# Substitutions in a nanobody designed against a glutaredoxin domain-containing protein

The target is a glutaredoxin domain-containing protein from Pseudomonadota.

Target sequence: MTEQETEISRSTPGYRFDTKVTPALRAENQQPALLNETAERVVEDAINDKENSVVLFALEWCEFCWAIRKLFTELDIPYTAFDLDSVAYQENDLGGKIREVLNQRVGSNTIPQIFIAGEHLGGATDTFEAYKSGKLQKLLARVDIEPGDLGDKDPYELLPNWLHKR

Starting nanobody, numbered sequentially along the chain: EVQLVESGGGLVQPGRSLTLSCAASGFTVEDYIMGWYRQAPGKQRELVAAIFEDRTKYADSVKGRFTISRDNAKNSIYLQMNSLRPEDTALYYCALGPTGIYITDPSYVDYWGQGTQVTVSS

Predicted complex (target, then binder):
Amino acid sequence: MTEQETEISRSTPGYRFDTKVTPALRAENQQPALLNETAERVVEDAINDKENSVVLFALEWCEFCWAIRKLFTELDIPYTAFDLDSVAYQENDLGGKIREVLNQRVGSNTIPQIFIAGEHLGGATDTFEAYKSGKLQKLLARVDIEPGDLGDKDPYELLPNWLHKR
Amino acid sequence: EVQLVESGGGLVQPGRSLTLSCAASGFTVEDYIMGWYRQAPGKQRELVAAIFEDRTKYADSVKGRFTISRDNAKNSIYLQMNSLRPEDTALYYCALGPTGIYITDPSYVDYWGQGTQVTVSS
Repeated sequence: MTEQETEISRSTPGYRFDTKVTPALRAENQQPALLNETAERVVEDAINDKENSVVLFALEWCEFCWAIRKLFTELDIPYTAFDLDSVAYQENDLGGKIREVLNQRVGSNTIPQIFIAGEHLGGATDTFEAYKSGKLQKLLARVDIEPGDLGDKDPYELLPNWLHKR
Repeated sequence: EVQLVESGGGLVQPGRSLTLSCAASGFTVEDYIMGWYRQAPGKQRELVAAIFEDRTKYADSVKGRFTISRDNAKNSIYLQMNSLRPEDTALYYCALGPTGIYITDPSYVDYWGQGTQVTVSS
């Protein structure tokens, strides 16, 4: 795990902090939020979409999201991205509400989150490690996607330079 | 040593245009997120525009009126400000960083310029 994924985890501390799943913490911090019905539908429809099997919940301005897009593009993996900080998700904080739904589903308030054929793969680091181990390729084969190859390139090289110059 | 030097501010009437410039040294602007932030009297510093590679982001209050750009050969960024309004009056700062997910939070900016004043009044 890189320090940048830790920084991404810090970028939305309210969601990560407030959504840690322990009964005492949830009871003390807030009632479980009434999940927005529109946000629930967006997530359910995206994850269960049989024709668009690779789903990326992302931010337009997130270094790890940029790296995942580069990975999928270089590997010729078709995917659908939901950019939660884009104009489409600003009204009534729909992007934030979708993040709450994701957090309840997967136990993490971080972005990105990747689903393949309805199954949660994880975030950016999980995806990079899945590529390196062959797990990503096996999951994609289940939906008839044969990805390309980065050759000698480590997927972490797809992160912006300032993450490597530390 | 990182240095950011803003220029181009001034007093203008509403509806007019200004171009701000930021000359950078000590790093290559192409390799980092660069931004313009502004601070009006009594207000907190806020993002105006940011640029990295072919990506730009704008505050809602300036979309369609302001354009950020980068000149890699001059190691500089610019802010073209059109259709200026009195509420655009502020000290404008060039910034190096933040990371992408903290783009709207000025506390994560790594380096600030000294600022250039823009005053829009009739």

All structures and rankings here come from computed predictions of the interface, and none from measurement.

Variant 1. Substituting F to Y at position 52, in the binder's CDR2, leaves the ranking essentially unchanged. The phenylalanine lies against target W61, W66 and W162, and the tyrosine keeps W66 and W162 but leaves W61. As the binder shifts, its Y32 loses target W162, while its Y102 and Y108 reach target K20. These exchanges may roughly cancel, and the starting design remains the incumbent.

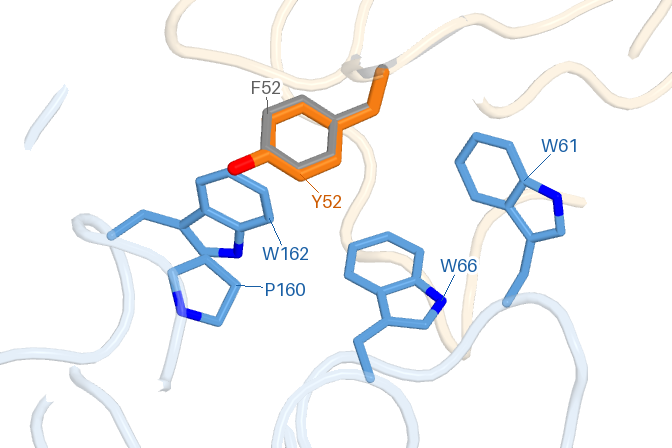
F to Y at position 52 near target W61, W66, P160 and W162, with the old binder laid onto the new pose (old side chain gray, new orange, target residues blue). The close-ups each come from a single predicted structure, whose polar contacts are dashed; a bond that most other predictions lack is treated as absent in the text.

Variant 2. With E to Y at position 53 and T to M at position 56, the design ranks far lower. In the incumbent, binder E53 forms a salt bridge with target K70, while binder T56 only grazes target W61. The variant has no reliable modelled placement. Tyrosine cannot supply the negative charge for the bridge, which is a plausible cause, although the methionine may also contribute.

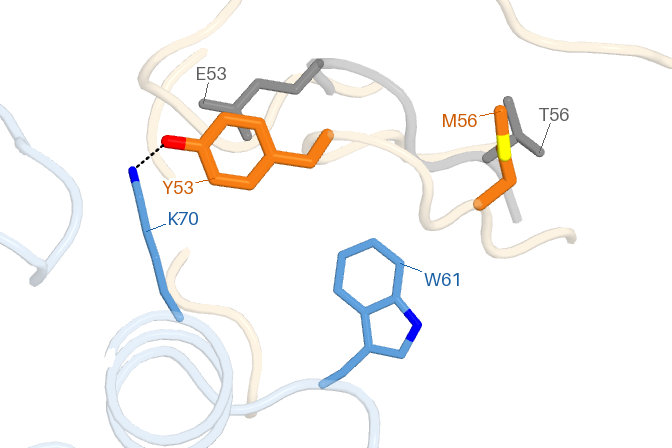
E to Y at position 53 and T to M at position 56, with target W61 and K70.

Variant 3. Pairing T to I at position 56 with Y to L at position 108 gives a predicted loss. Both original residues are peripheral: T56 brushes target W61, and Y108, in CDR3, brushes target R10. Each substitution removes a hydroxyl group, but such slight contacts do not explain the loss, and the variant's position on the target is uncertain.

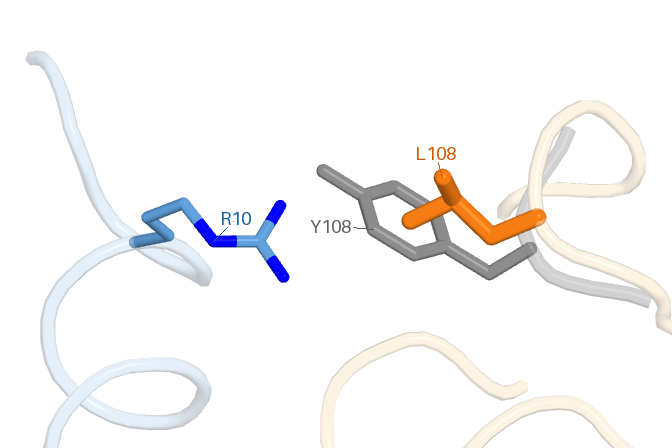
Y to L at position 108 beside target R10, with the variant laid onto the earlier design's pose.

Variant 4. This variant combines I to V at position 51, G to V at position 100, Y to H at position 102 and Y to R at position 108, and it ranks worse. Of the binder residues replaced, only G100 has a well-defined interaction, a backbone hydrogen bond to target E63. Binder I51 and Y108 make marginal contact, and Y102 makes none consistently. A nonpolar valine may sit poorly beside the E63 carboxylate, but without a dependable model its effect cannot be separated from the others.

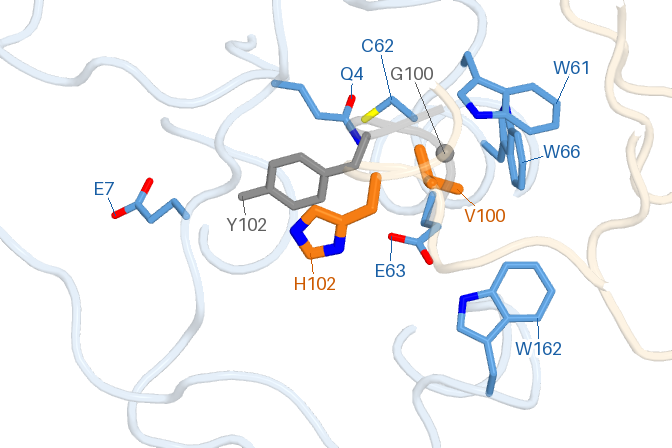
G to V at position 100 and Y to H at position 102, with target residues including W61, C62, E63 and W66.

Variant 5. A single substitution, R to E at position 55, brings a large predicted loss. The binder's arginine rests against target W61 and W66, whereas the glutamate variant cannot be placed with confidence. A carboxylate is a poor partner for the electron-rich faces of tryptophan rings, and target E60 lies nearby, so negative charge is probably unwelcome here.

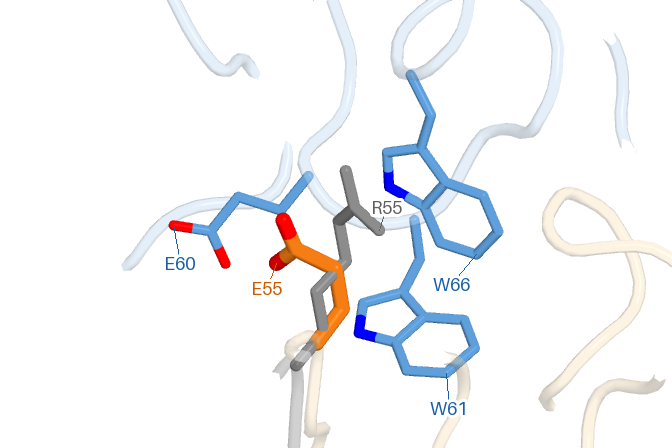
R to E at position 55, with target E60, W61 and W66.

Variant 6. With F to Y at position 52 and G to T at position 100, the design ranks better and becomes the incumbent. Binder T100 keeps the glycine's backbone hydrogen bond to target E63, adds a side-chain hydrogen bond to it, and fits against target W61, C62, E63 and W66. Binder Y52 meets target W66, P160 and W162. The pose shifts at some cost: binder Y32 leaves target W162, binder I101 loses its backbone hydrogen bond with target W61, and binder I103 draws away from that same tryptophan. Since the tyrosine alone makes no clear difference in variant 1, the gain probably comes from threonine, which offers both a hydroxyl for the carboxylate and a methyl group for packing.

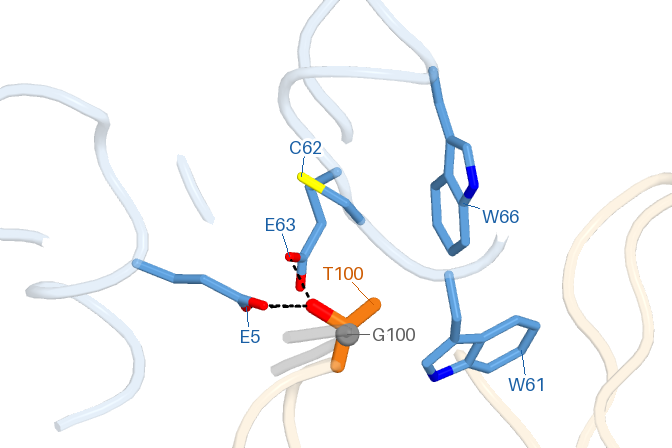
G to T at position 100, with target E5, W61, C62, E63 and W66.

Variant 7. The substitutions are E to R at position 53, T to D at position 99, T to G at position 100 and Y to G at position 102. Together they rank far below the new incumbent and yield no trustworthy pose. Arginine puts a positive charge where binder E53 pairs with target K70, and glycine removes the side chain that bonds to target E63. Either could be costly, though neither is isolated. Of the other residues replaced, binder T99 lies against target W162 and binder Y102 has no steady partner.

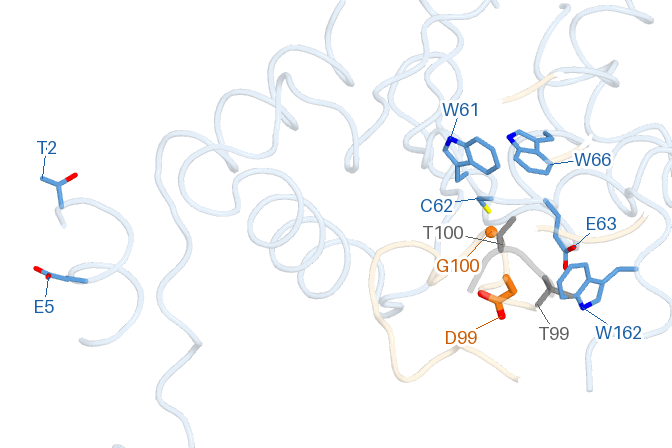
T to G at position 100 and T to D at position 99, with target residues including W61, E63, W66 and W162.

Variant 8. Changing I to W at position 33, in CDR1, makes the design rank far worse. The isoleucine nestles against target W61 and W162, and with tryptophan in its place no convincing arrangement emerges. Both side chains are hydrophobic, so size and shape are the likely problem: the space beside the target's rings may not admit a bulky indole.

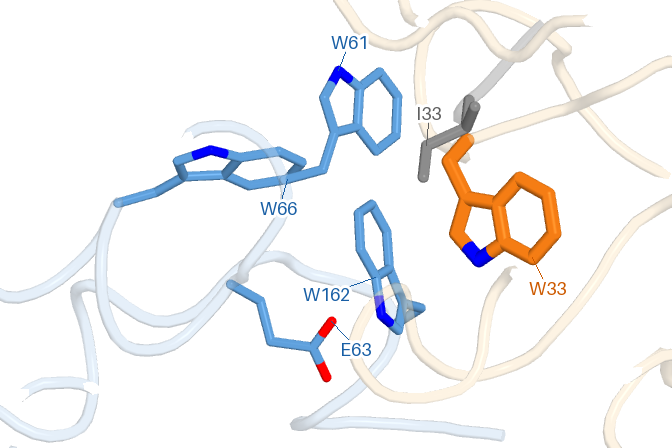
I to W at position 33, with target W61, E63, W66 and W162.

Variant 9. Introducing A to M at position 50 and T to I at position 56 produces a large predicted loss. Binder A50 sits directly against target W61, which binder T56 only skims. The new contacts cannot be established, but a long methionine may crowd a spot suited to a methyl group. Isoleucine at position 56 also appears in the lower-ranked variant 3, so it may share responsibility.

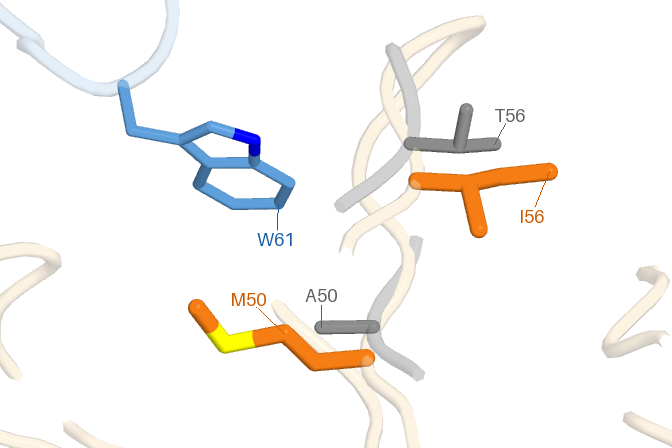
A to M at position 50 and T to I at position 56, with target W61.

Variant 10. Here Y to M at position 32, R to M at position 55, T to Y at position 99 and I to R at position 103 come together, and the result ranks far lower. In the incumbent, binder R55 leans on target W66, close to the like charge of target R69, and binder T99 touches target W162. Binder Y32 and I103 make only glancing contacts. Any relief from removing the charge at position 55 is apparently outweighed, but the variant has no dependable pose to show by what.

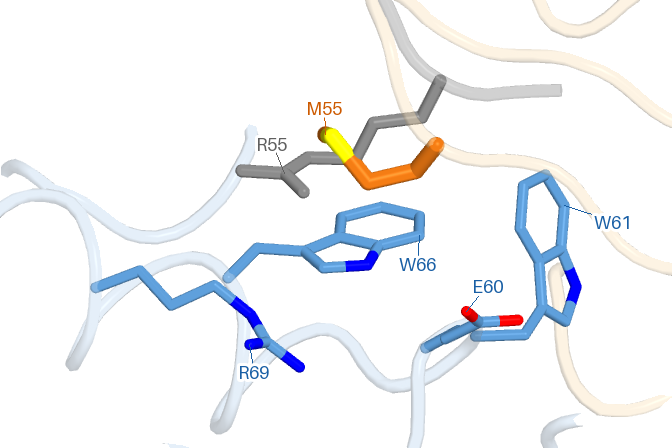
R to M at position 55, with target E60, W61, W66 and R69.

Variant 11. After I to N at position 101, the design ranks about level with the incumbent, which is retained. Binder I101 has no consistent contact in the incumbent, and the asparagine just reaches target Q4 in a shifted pose. The exchange of a hydrophobic side chain for a polar one is probably tolerated because neither engages the target much.

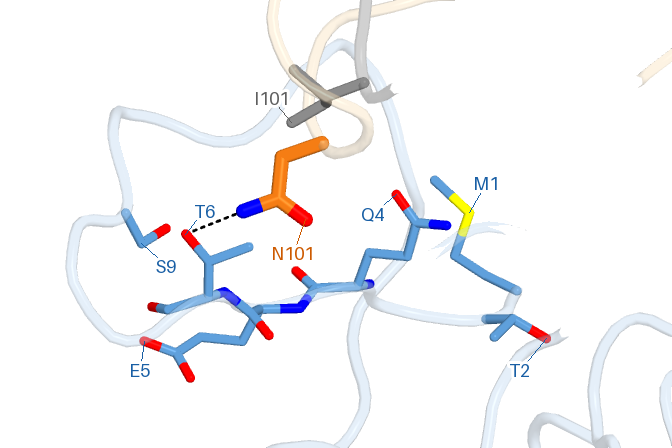
I to N at position 101, with target residues including Q4, E5, T6 and S9.

Variant 12. This variant combines Y to F at position 52, R to S at position 55, T to D at position 99 and I to L at position 101. It gives a predicted gain and becomes the incumbent. Binder F52 keeps the tyrosine's partners. Binder S55 touches target W61 and W66 and hydrogen bonds to W66, without arginine's positive charge near target R69. At position 99, contact with target W162 gives way to a salt bridge with target R16, although the aspartate lies near the like charge of target E63. Binder L101 meets target K20. The pose also moves, bringing binder Y32 and L96 onto target I8 and binder I103 back onto target W61. Better charge matching at positions 55 and 99 is a reasonable explanation, but no single substitution can take the credit.

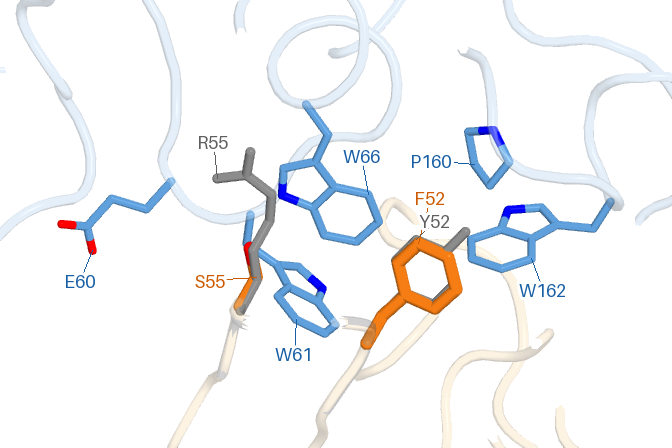
Y to F at position 52 and R to S at position 55 near target E60, W61, W66, P160 and W162, with the old binder laid onto the new pose.

Variant 13. With L to I at position 101, the design ranks higher and takes over as the incumbent. The leucine rests on target K20, whereas the isoleucine only grazes target D18 and T19, so these contacts do not explain the gain. Isoleucine branches closer to the backbone and might favor a more suitable CDR3 shape. The comparison also suggests that leucine is not the source of the gain in variant 12.

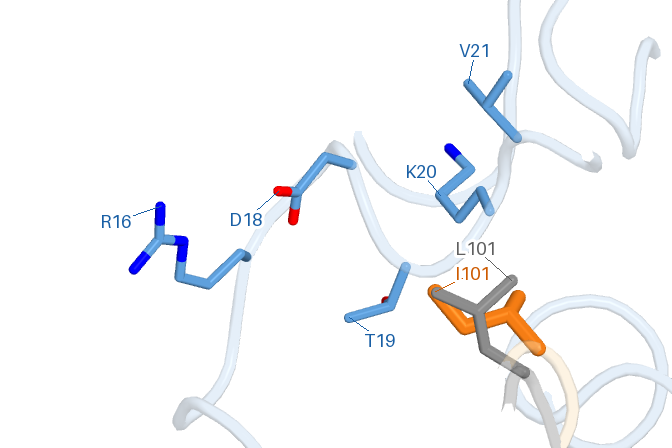
L to I at position 101, with target R16, D18, T19, K20 and V21.

Variant 14. Combining Y to N at position 32, P to G at position 98, T to G at position 100 and D to R at position 110 leads to a large predicted loss. In the incumbent, binder Y32 lies on target I8, and binder P98 lightly touches target R10. Binder T100 bonds to target E63, and binder D110 hydrogen bonds to the backbone and side chain of target S11. The variant cannot be positioned reliably. Lost packing, lost hydrogen bonds and a loop loosened by glycines could all contribute.

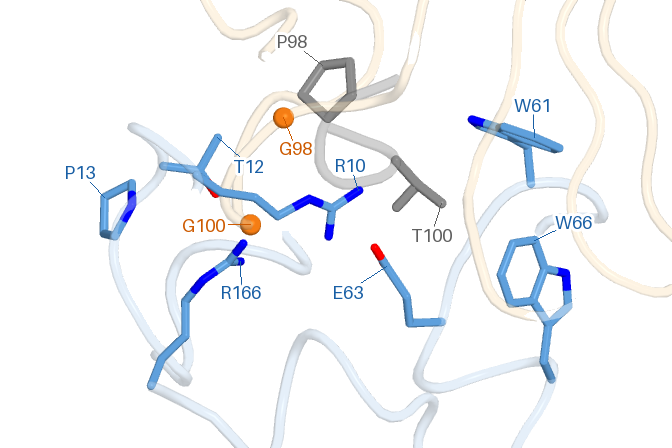
T to G at position 100 and P to G at position 98 near target residues including R10, W61, E63 and W66, with the variant laid onto the earlier design's pose.

Variant 15. The substitutions are G to A at position 26, I to F at position 33, S to A at position 55 and T to V at position 100, and the design ranks far worse. Its contacts are uncertain, but alanine at position 55 and valine at position 100 lack the hydroxyls that bond to target W66 and E63, respectively. Phenylalanine adds bulk beside target W61 and W162, echoing variant 8, while binder G26 has no steady contact to lose. Missing hydrogen bonds and crowding are both plausible causes.

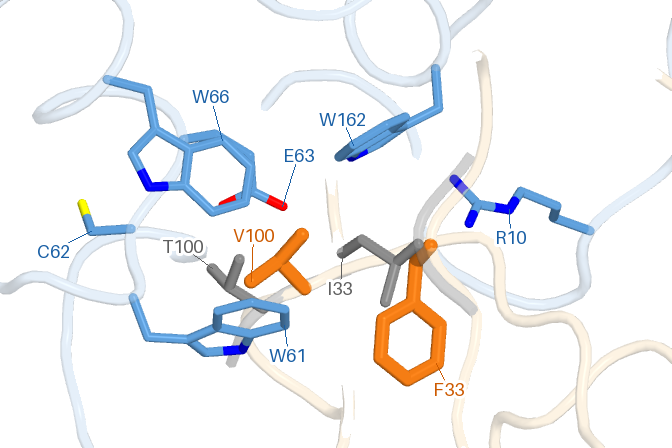
T to V at position 100 and I to F at position 33 near target residues including W61, E63, W66 and W162, with the variant laid onto the earlier design's pose.

The best design overall is variant 13, which ranks far better than the start. It carries R to S at position 55, T to D at position 99 and G to T at position 100, with positions 52 and 101 back at their starting residues.

Final sequence: EVQLVESGGGLVQPGRSLTLSCAASGFTVEDYIMGWYRQAPGKQRELVAAIFEDSTKYADSVKGRFTISRDNAKNSIYLQMNSLRPEDTALYYCALGPDTIYITDPSYVDYWGQGTQVTVSS

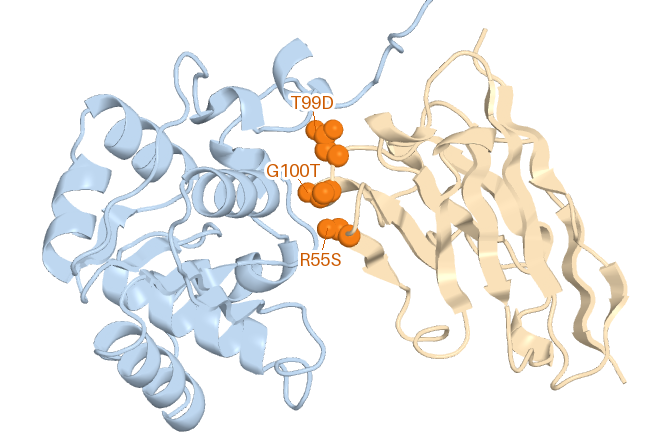
The whole final complex, with the target pale blue, the binder pale orange and the side chains that differ from the start as orange spheres.

The predictions favor a binder that fits closely around target W61, W66 and W162. In the confidently modelled final interface, the binder supplies an aliphatic I33, a small A50 and an aromatic F52, where tyrosine is also tolerated. Binder K57 and I103 add packing against target W61, while binder Y32 and L96 cover target I8 and binder Y102 meets target T12.

Around this hydrophobic center, the predictions favor small hydroxyl-bearing side chains: threonine at position 100 for target E63 and, on less direct evidence, serine at position 55 for target W66. Acidic binder residues are favored where they have partners. E53 pairs with target K70, D99 pairs with target R10 and R166 in the final model, and D110 hydrogen bonds to target S11.

The clearest things to avoid, according to the predictions, are tryptophan at binder position 33 and glutamate at position 55. Combined substitutions also argue, less firmly, against enlarging the side chain at position 50, giving up the negative charge at position 53 or removing the hydroxyl at position 100.